# Designing a minibinder against a Myxococcia AgmX/PglI C-terminal domain

A site that combines an extended stretch of chain with a helical surface poses a mixed chemical problem. Polar groups need new hydrogen-bond partners when water is displaced, while nonpolar side chains need a complementary shape. The site on this AgmX/PglI C-terminal domain-containing protein from Myxococcia was of that kind, with a proline-rich loop leading into a strand and then a helical region rich in alanine and leucine. All structures and outcomes described here were computed, not measured.

Target sequence: MTRPGPLSALLALLVAASPLAAQGRSRRHRPPPRVATPRPVDLRLLRTERASAASAALALPTMLPAVHRCIEQARAVDPASLATIRHVDVVVSLTLGGRATAVTFDPPLLARGLSACLGDALLTWRQSGVIHPRASVYLALELRPR

Starting binder, 67 residues: MTEEELREAARQEYIKIIIINQTDDGEYYIYNEETDKTKYFKNVEDLKKYVEKEFEKFYKDYKAEHA

Here is the predicted structure of the unmutated complex.
Amino acid sequence: MTRPGPLSALLALLVAASPLAAQGRSRRHRPPPRVATPRPVDLRLLRTERASAASAALALPTMLPAVHRCIEQARAVDPASLATIRHVDVVVSLTLGGRATAVTFDPPLLARGLSACLGDALLTWRQSGVIHPRASVYLALELRPR
Amino acid sequence: MTEEELREAARQEYIKIIIINQTDDGEYYIYNEETDKTKYFKNVEDLKKYVEKEFEKFYKDYKAEHA
Repeated sequence: MTRPGPLSALLALLVAASPLAAQGRSRRHRPPPRVATPRPVDLRLLRTERASAASAALALPTMLPAVHRCIEQARAVDPASLATIRHVDVVVSLTLGGRATAVTFDPPLLARGLSACLGDALLTWRQSGVIHPRASVYLALELRPR
Repeated sequence: MTEEELREAARQEYIKIIIINQTDDGEYYIYNEETDKTKYFKNVEDLKKYVEKEFEKFYKDYKAEHA
């Protein structure tokens, strides 16, 4: 097919302007929140291995109060310690029964007490849909600048 | 590929397009980067029900594209 259908033509236009168009589409129009301002930290679900992603998506919001509390505690102790943290890869290891056994951070969290606080919170992770050993949930902790 | 395997593949894609967080007054929200829509919930249980429902809509389209 020498000329692909309308989708391919759209792709060609997007490729020519794709860095701006992709950013523009995602950030060009964002309605204001109808409630309070989003907190300065996101805990994003990236993927899972040998564990249901749907079950992980349901477990993640139950972690949010404790995660936010850990961040606010670290900010209260030493706000400068958070200033350089933007993106941290987080891995939660799960048993066959869906319980967390380990939490790792990359890069390591050096702010006083933060790694322990977040680790303790995320070690309460529980989900269904783990029917294989060595299951993992991959998260990103992303702090927005003030 | 089994129906369950196809669903799991779709779930892995769906989680990449959503952001789930809390506001500073304790409500929950989900933002969908594909649709540019945000929905707010007073509790986590209503959020979970919405996520399940939104995924089923996502899966319907995903299955049509990958069948």

In the starting model, the binder's first helix lay against the target from L45 to A54. Its first strand met target V41, D42 and R44 and also reached L60, P61 and H68, while its second helix covered target L58 and P61. In each step a script made one swap in the parent, meaning the best design up to that point, and the variant was compared with that parent.

## The binder's flank and second helix

Step 1, E33→D in a binder loop, was predicted to be deleterious. The glutamate had formed a salt bridge with target R44, whereas the aspartate only grazed target R27, R28 and H29. Aspartate keeps the charge but is one methylene shorter, so it probably fell short of the arginine without finding a useful substitute. The parent kept E33.

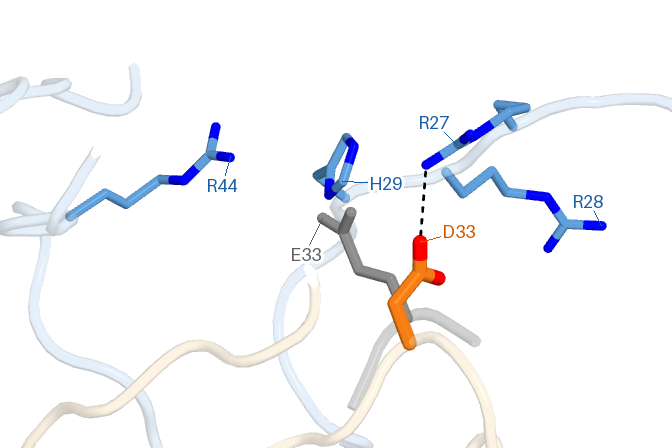
Binder E33→D near target R27, R28, H29 and R44, with the old side chain in gray, the new one in orange and target residues in blue. In every panel, a dashed line is a polar contact in that particular model; the text goes by what most predictions agree on, which may be fewer bonds.

In step 2, V51→I in the binder's second helix gave a far better predicted binder. Both side chains rested on target L58, and binder Q22 gained a contact with target L64. Isoleucine keeps valine's β-branch and adds a carbon, which may have filled the space beside the leucine more snugly. This variant became the parent.

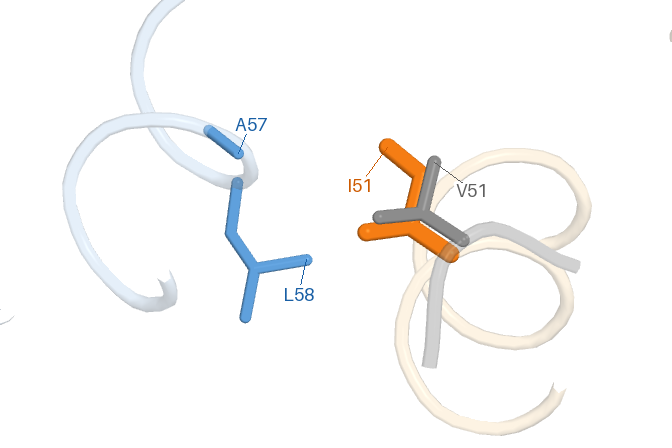
Binder V51→I beside target A57 and L58.

Step 3 made the swap Y40→W in the binder's third strand and was predicted to be neutral. The tyrosine had lain against target R34 and V35 and hydrogen-bonded to the R34 backbone, but tryptophan made no lasting contact. Binder Q22 meanwhile traded packing against target H68 for a backbone hydrogen bond to R39. Either the tyrosine's contacts were worth little or the rearrangement offset their loss. The swap was not kept.

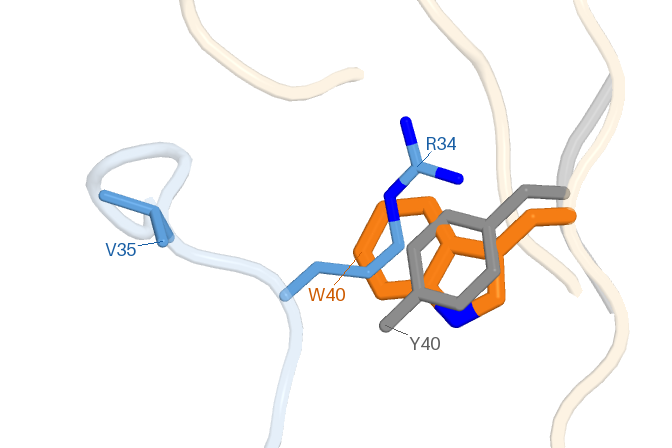
Binder Y40→W with target R34 and V35.

## The binder's first helix

With Q12→S in step 4, the design underperformed by a wide margin in silico. The glutamine had hydrogen-bonded to both the backbone and the side chain of target T48 while leaning on A53. Serine merely brushed A53. Although also polar, it was presumably too short to reach the groups that the amide had engaged, and Q12 stayed.

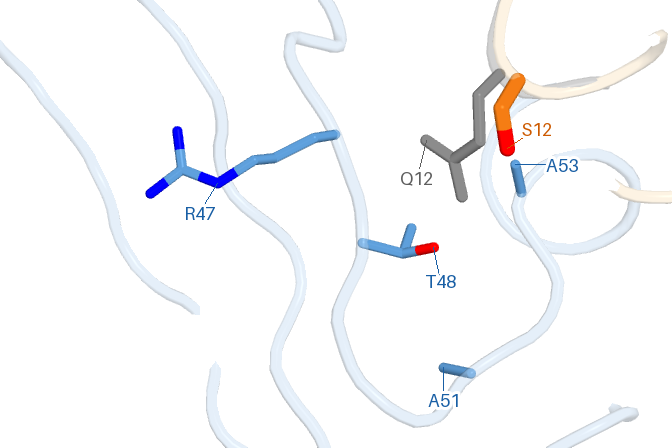
Binder Q12→S among target R47, T48, A51 and A53.

Step 5, I15→M, was expected to reduce affinity sharply. Isoleucine had nestled against target L45, R47 and A53, whereas methionine touched L45 and A57. Binder Q12 also lost its bond to the target T48 backbone, and binder I20 came away from target L60 and P61. A flexible, unbranched chain seems to have seated the binder less well than the compact isoleucine, which was retained.

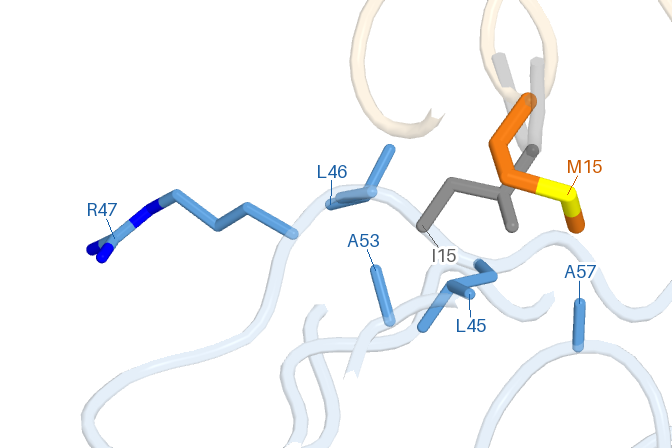
Binder I15→M with target L45, L46, R47, A53 and A57.

The E4→A variant of step 6 outperformed the parent in silico. Neither residue held a steady contact with the target. Elsewhere, binder T23 gained packing against target A36 and binder D24 a backbone hydrogen bond with target T37, while binder Y40 lost its bond to target R34. Alanine's strong helix-forming tendency may have helped, but no contact at this position explained the gain. The swap was carried forward alongside I51.

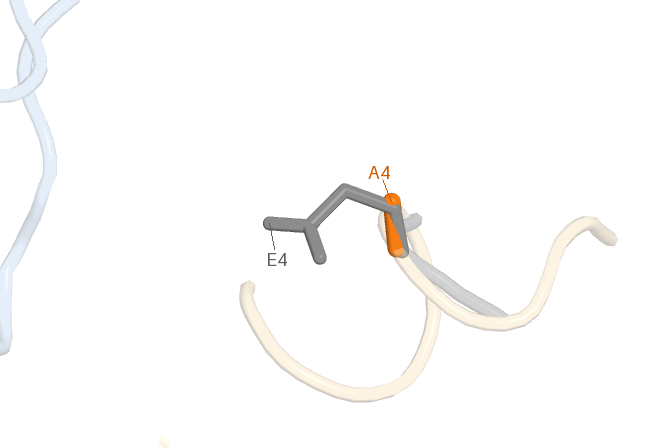
Binder E4→A, with the old binder laid onto the new pose and no target residue close enough to be drawn.

In step 7, E8→D was inferior by the score. The glutamate had hydrogen-bonded to the backbone of target A53, and the aspartate had no stable partner. A53 sat at the start of a helix, where exposed backbone NH groups tend to welcome a carboxylate, and the shorter acid probably could not reach that far. The parent was unchanged.

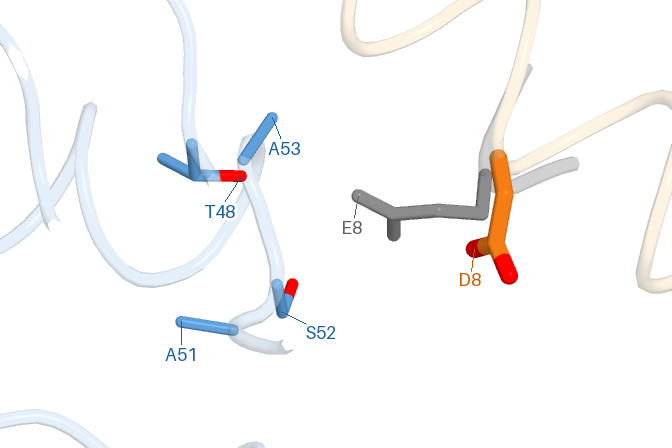
Binder E8→D near target T48, A51, S52 and A53.

## The target surface from L60 to H68

Step 8 introduced L47→A in the binder's second helix and gave a poorer predicted binder. Leucine had pressed against the ring of target P61. Alanine lost that contact, and the binder shifted on the target. The larger side chain may have served both to cover the proline and to hold the binder in position, and it was kept.

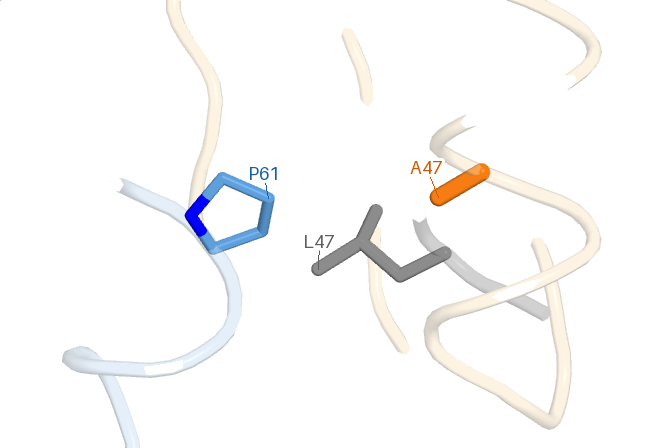
Binder L47→A opposite target P61.

N21→L, in the binder's first strand, was predicted to be strongly deleterious in step 9. The asparagine had hydrogen-bonded to the target's V41 backbone and to D42 and H68, linking the target's strand and helix. Leucine is similar in size, but its side chain can neither donate nor accept a hydrogen bond. The variant could not be placed reliably on the target, so its contacts were unknown, though loss of the polar network was the likely cause. It was discarded.

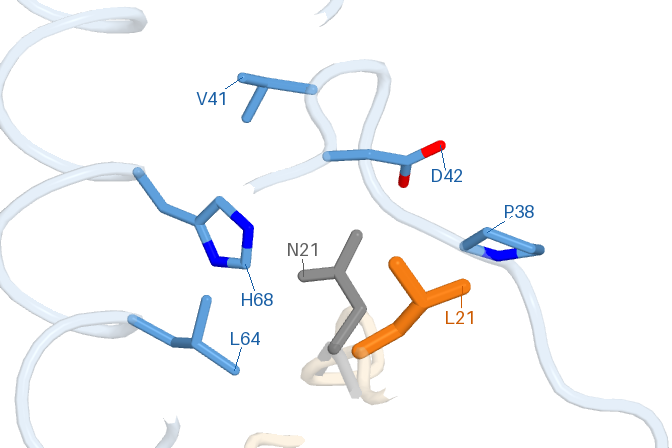
Binder N21→L with target P38, V41, D42, L64 and H68.

In step 10, Y28→A in the binder's second strand was far inferior by the score. The aromatic ring had covered target P61 and L64, and alanine reached neither. Binder Q12 and E52 also lost their packing against target A53 and L58, respectively. Aromatic faces pair well with proline rings, and removing this one probably left a gap over a nonpolar patch. Y28 remained.

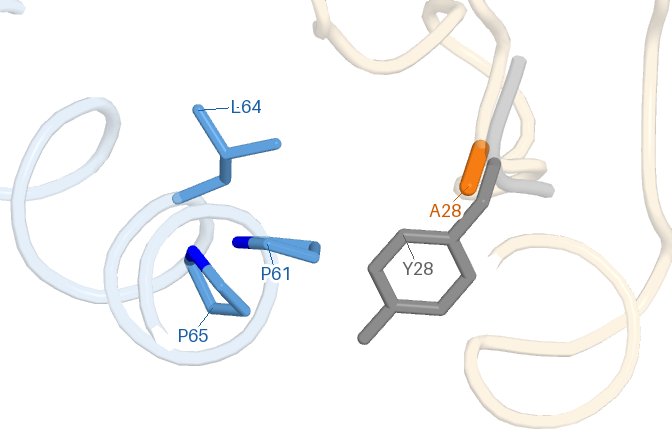
Binder Y28→A beside target P61, L64 and P65.

Step 11, I20→L in the binder's first strand, underperformed in silico and was dropped. Both isomers touched target L60 and P61, and binder Y40 even gained contact with target R34, so the contacts did not account for the result. One possibility is that β-branched isoleucine suited the strand better.

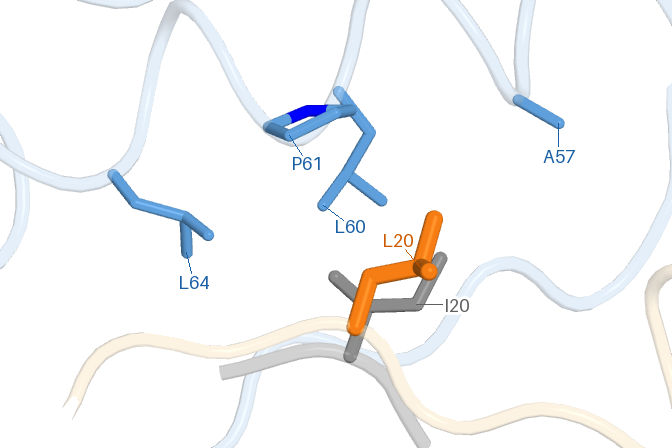
Binder I20→L with target A57, L60, P61 and L64.

## Helical positions facing target R44 to A57

The charge reversal K16→E, made in the binder's first helix in step 12, was expected to reduce affinity. K16 had made a hydrogen bond through its backbone to target R44, while the glutamate only skimmed target L46. An acid might seem suited to such an arginine-rich target, but it formed no salt bridge. Because the lost bond involved the main chain, the effect was probably indirect. The lysine stayed.

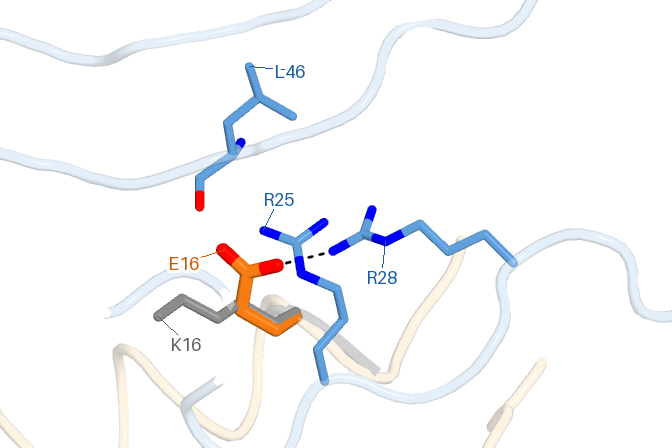
Binder K16→E with target R25, R28 and L46, the old binder laid onto the new pose.

In step 13, F55→P in the binder's second helix performed about as well as the parent in silico. The phenylalanine had lain against target A54 and A57, and proline had no persistent contact. Binder I20 and N21 gained hydrogen bonds to the backbone of target L43 and R39, respectively, while some packing on target L60 and P61 was lost. These changes may have balanced out, even though proline usually disrupts helices. The swap was not adopted.

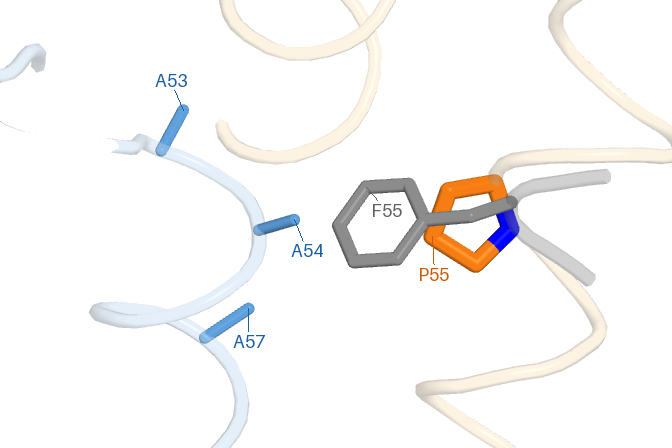
Binder F55→P near target A53, A54 and A57.

At the same position, F55→W in step 14 gave a much poorer predicted binder. Tryptophan also failed to hold target A54 and A57, and binder Q12 and T23 lost their packing on target A53 and A36. Since proline had been tolerated, losing the phenylalanine's contacts could hardly be the whole explanation. More plausibly, the bulky indole disturbed the packing around it. The parent kept F55.

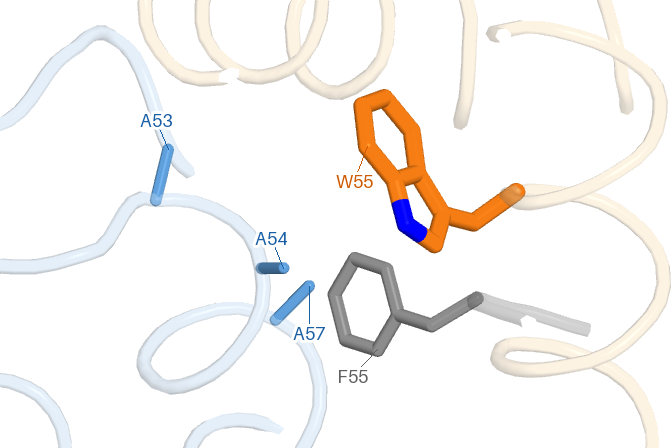
Binder F55→W near target A53, A54 and A57.

Step 15, R11→F in the binder's first helix, was predicted to be beneficial. Arginine had touched only target A54, whereas phenylalanine spread across A53, A54 and A57, and binder I15 gave up its own contact with target A53. Clustered alanines form a low, nonpolar surface, which likely suited a flat ring better than a flexible, charged chain. F11 joined A4 and I51 in the new parent.

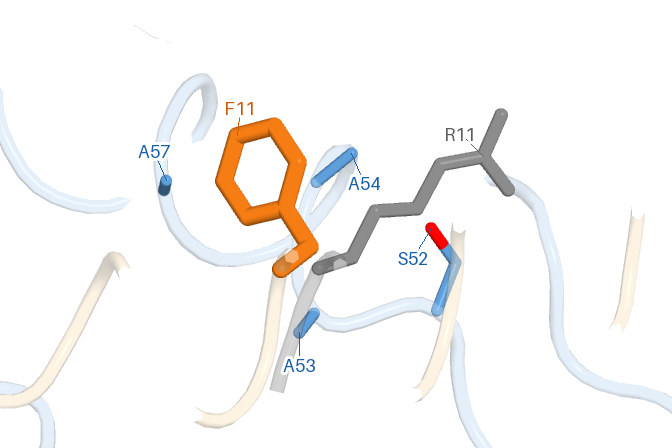
Binder R11→F with target S52, A53, A54 and A57.

One helical turn away, E8→F in step 16 heavily underperformed in silico. The hydrogen bond to the target A53 backbone disappeared, and the ring made only glancing contact with target T48, A51, S52 and A53. Binder Q12, I19 and T23 lost packing as well. Together with the aspartate result, this suggested that the position needed a hydrogen-bond acceptor with enough reach, and E8 was retained.

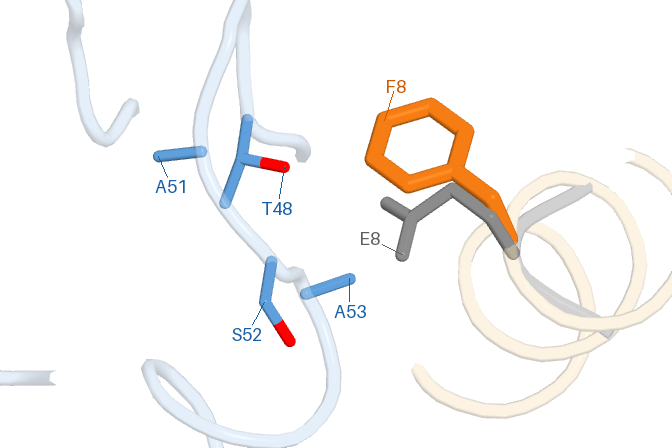
Binder E8→F among target T48, A51, S52 and A53.

## The binder's loops and the target's proline-rich stretch

In step 17, E33→Y was comparable to the parent by the score. The salt bridge to target R44 was lost, but the tyrosine lay against target R30 and hydrogen-bonded to the P31 backbone, and binder Y29 picked up target V35. The bridge therefore seemed replaceable when other contacts compensated, which the aspartate in step 1 had apparently not managed. The swap was not carried forward.

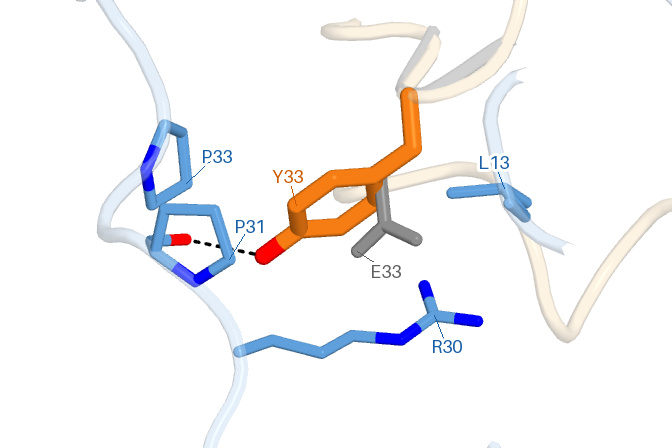
Binder E33→Y with target L13, R30, P31 and P33, the old binder laid onto the new pose.

D25→N, in step 18, was expected to leave affinity about the same. The aspartate had only just reached target A36, and the asparagine was equally marginal against target T37. Nearby binder residues gained some contacts and lost others. The charge evidently mattered little at this peripheral position, and the parent stood.

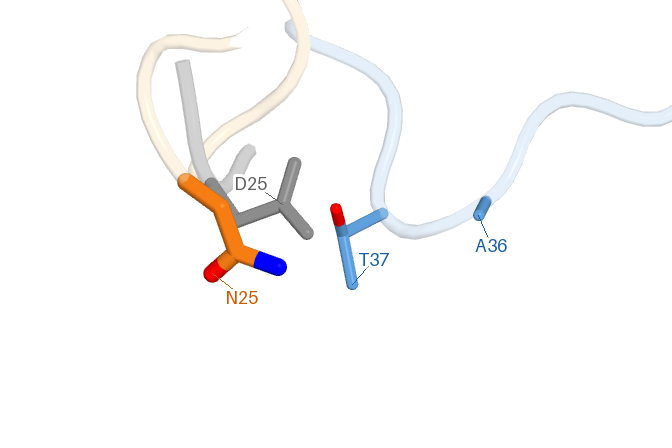
Binder D25→N beside target A36 and T37.

Step 19 lengthened the neighboring acid with D24→E and was predicted to be neutral. Both residues rested on target T37 and formed the same backbone-to-backbone hydrogen bond with it. Such a bond need not depend on side-chain length, which probably explained the tolerance. D24 was kept.

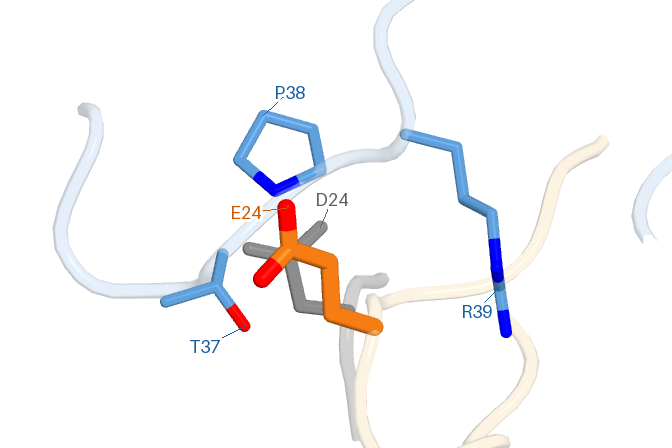
Binder D24→E with target T37, P38 and R39.

## The interface as a whole

The best design was the one from step 15, carrying E4→A, R11→F and V51→I. It was a far better predicted binder than the starting design, and its interface was modelled with confidence.

Final sequence: MTEAELREAAFQEYIKIIIINQTDDGEYYIYNEETDKTKYFKNVEDLKKYIEKEFEKFYKDYKAEHA

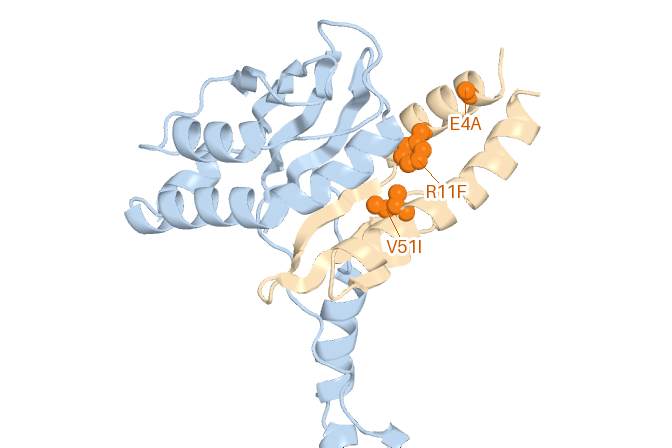
The final complex, with the target in pale blue, the binder in pale orange and the side chains that differ from the start as orange spheres.

For the polar part of the site, the predictions favored side chains with the right reach and hydrogen-bonding groups. These were binder N21 against target V41, D42 and H68, binder Q12 against target T48, and binder E8 against the target A53 backbone. Every shorter or nonpolar replacement tried at these positions was predicted to be deleterious.

For the nonpolar part, they favored an aromatic ring at binder position 11 over the target's alanine patch, and Y28 and L47 over target P61. Isoleucine was preferred at binder position 15 against the target's strand, at 20 against target L60 and P61, and at 51 against target L58. Shape appeared to count as well as hydrophobicity, since methionine, leucine and valine, respectively, were inferior there. Alanine was favored over glutamate at binder position 4, away from the interface, while positions 24, 25 and 40 tolerated the swaps tried without benefit.

The predictions argued against glutamate at binder position 16, aspartate at 33 and tryptophan at 55, and against trimming the side chains that covered target P61. Overall, they favored a binder that kept its hydrogen bonds at positions 8, 12 and 21 and fitted branched or aromatic side chains closely onto the target's helical surface.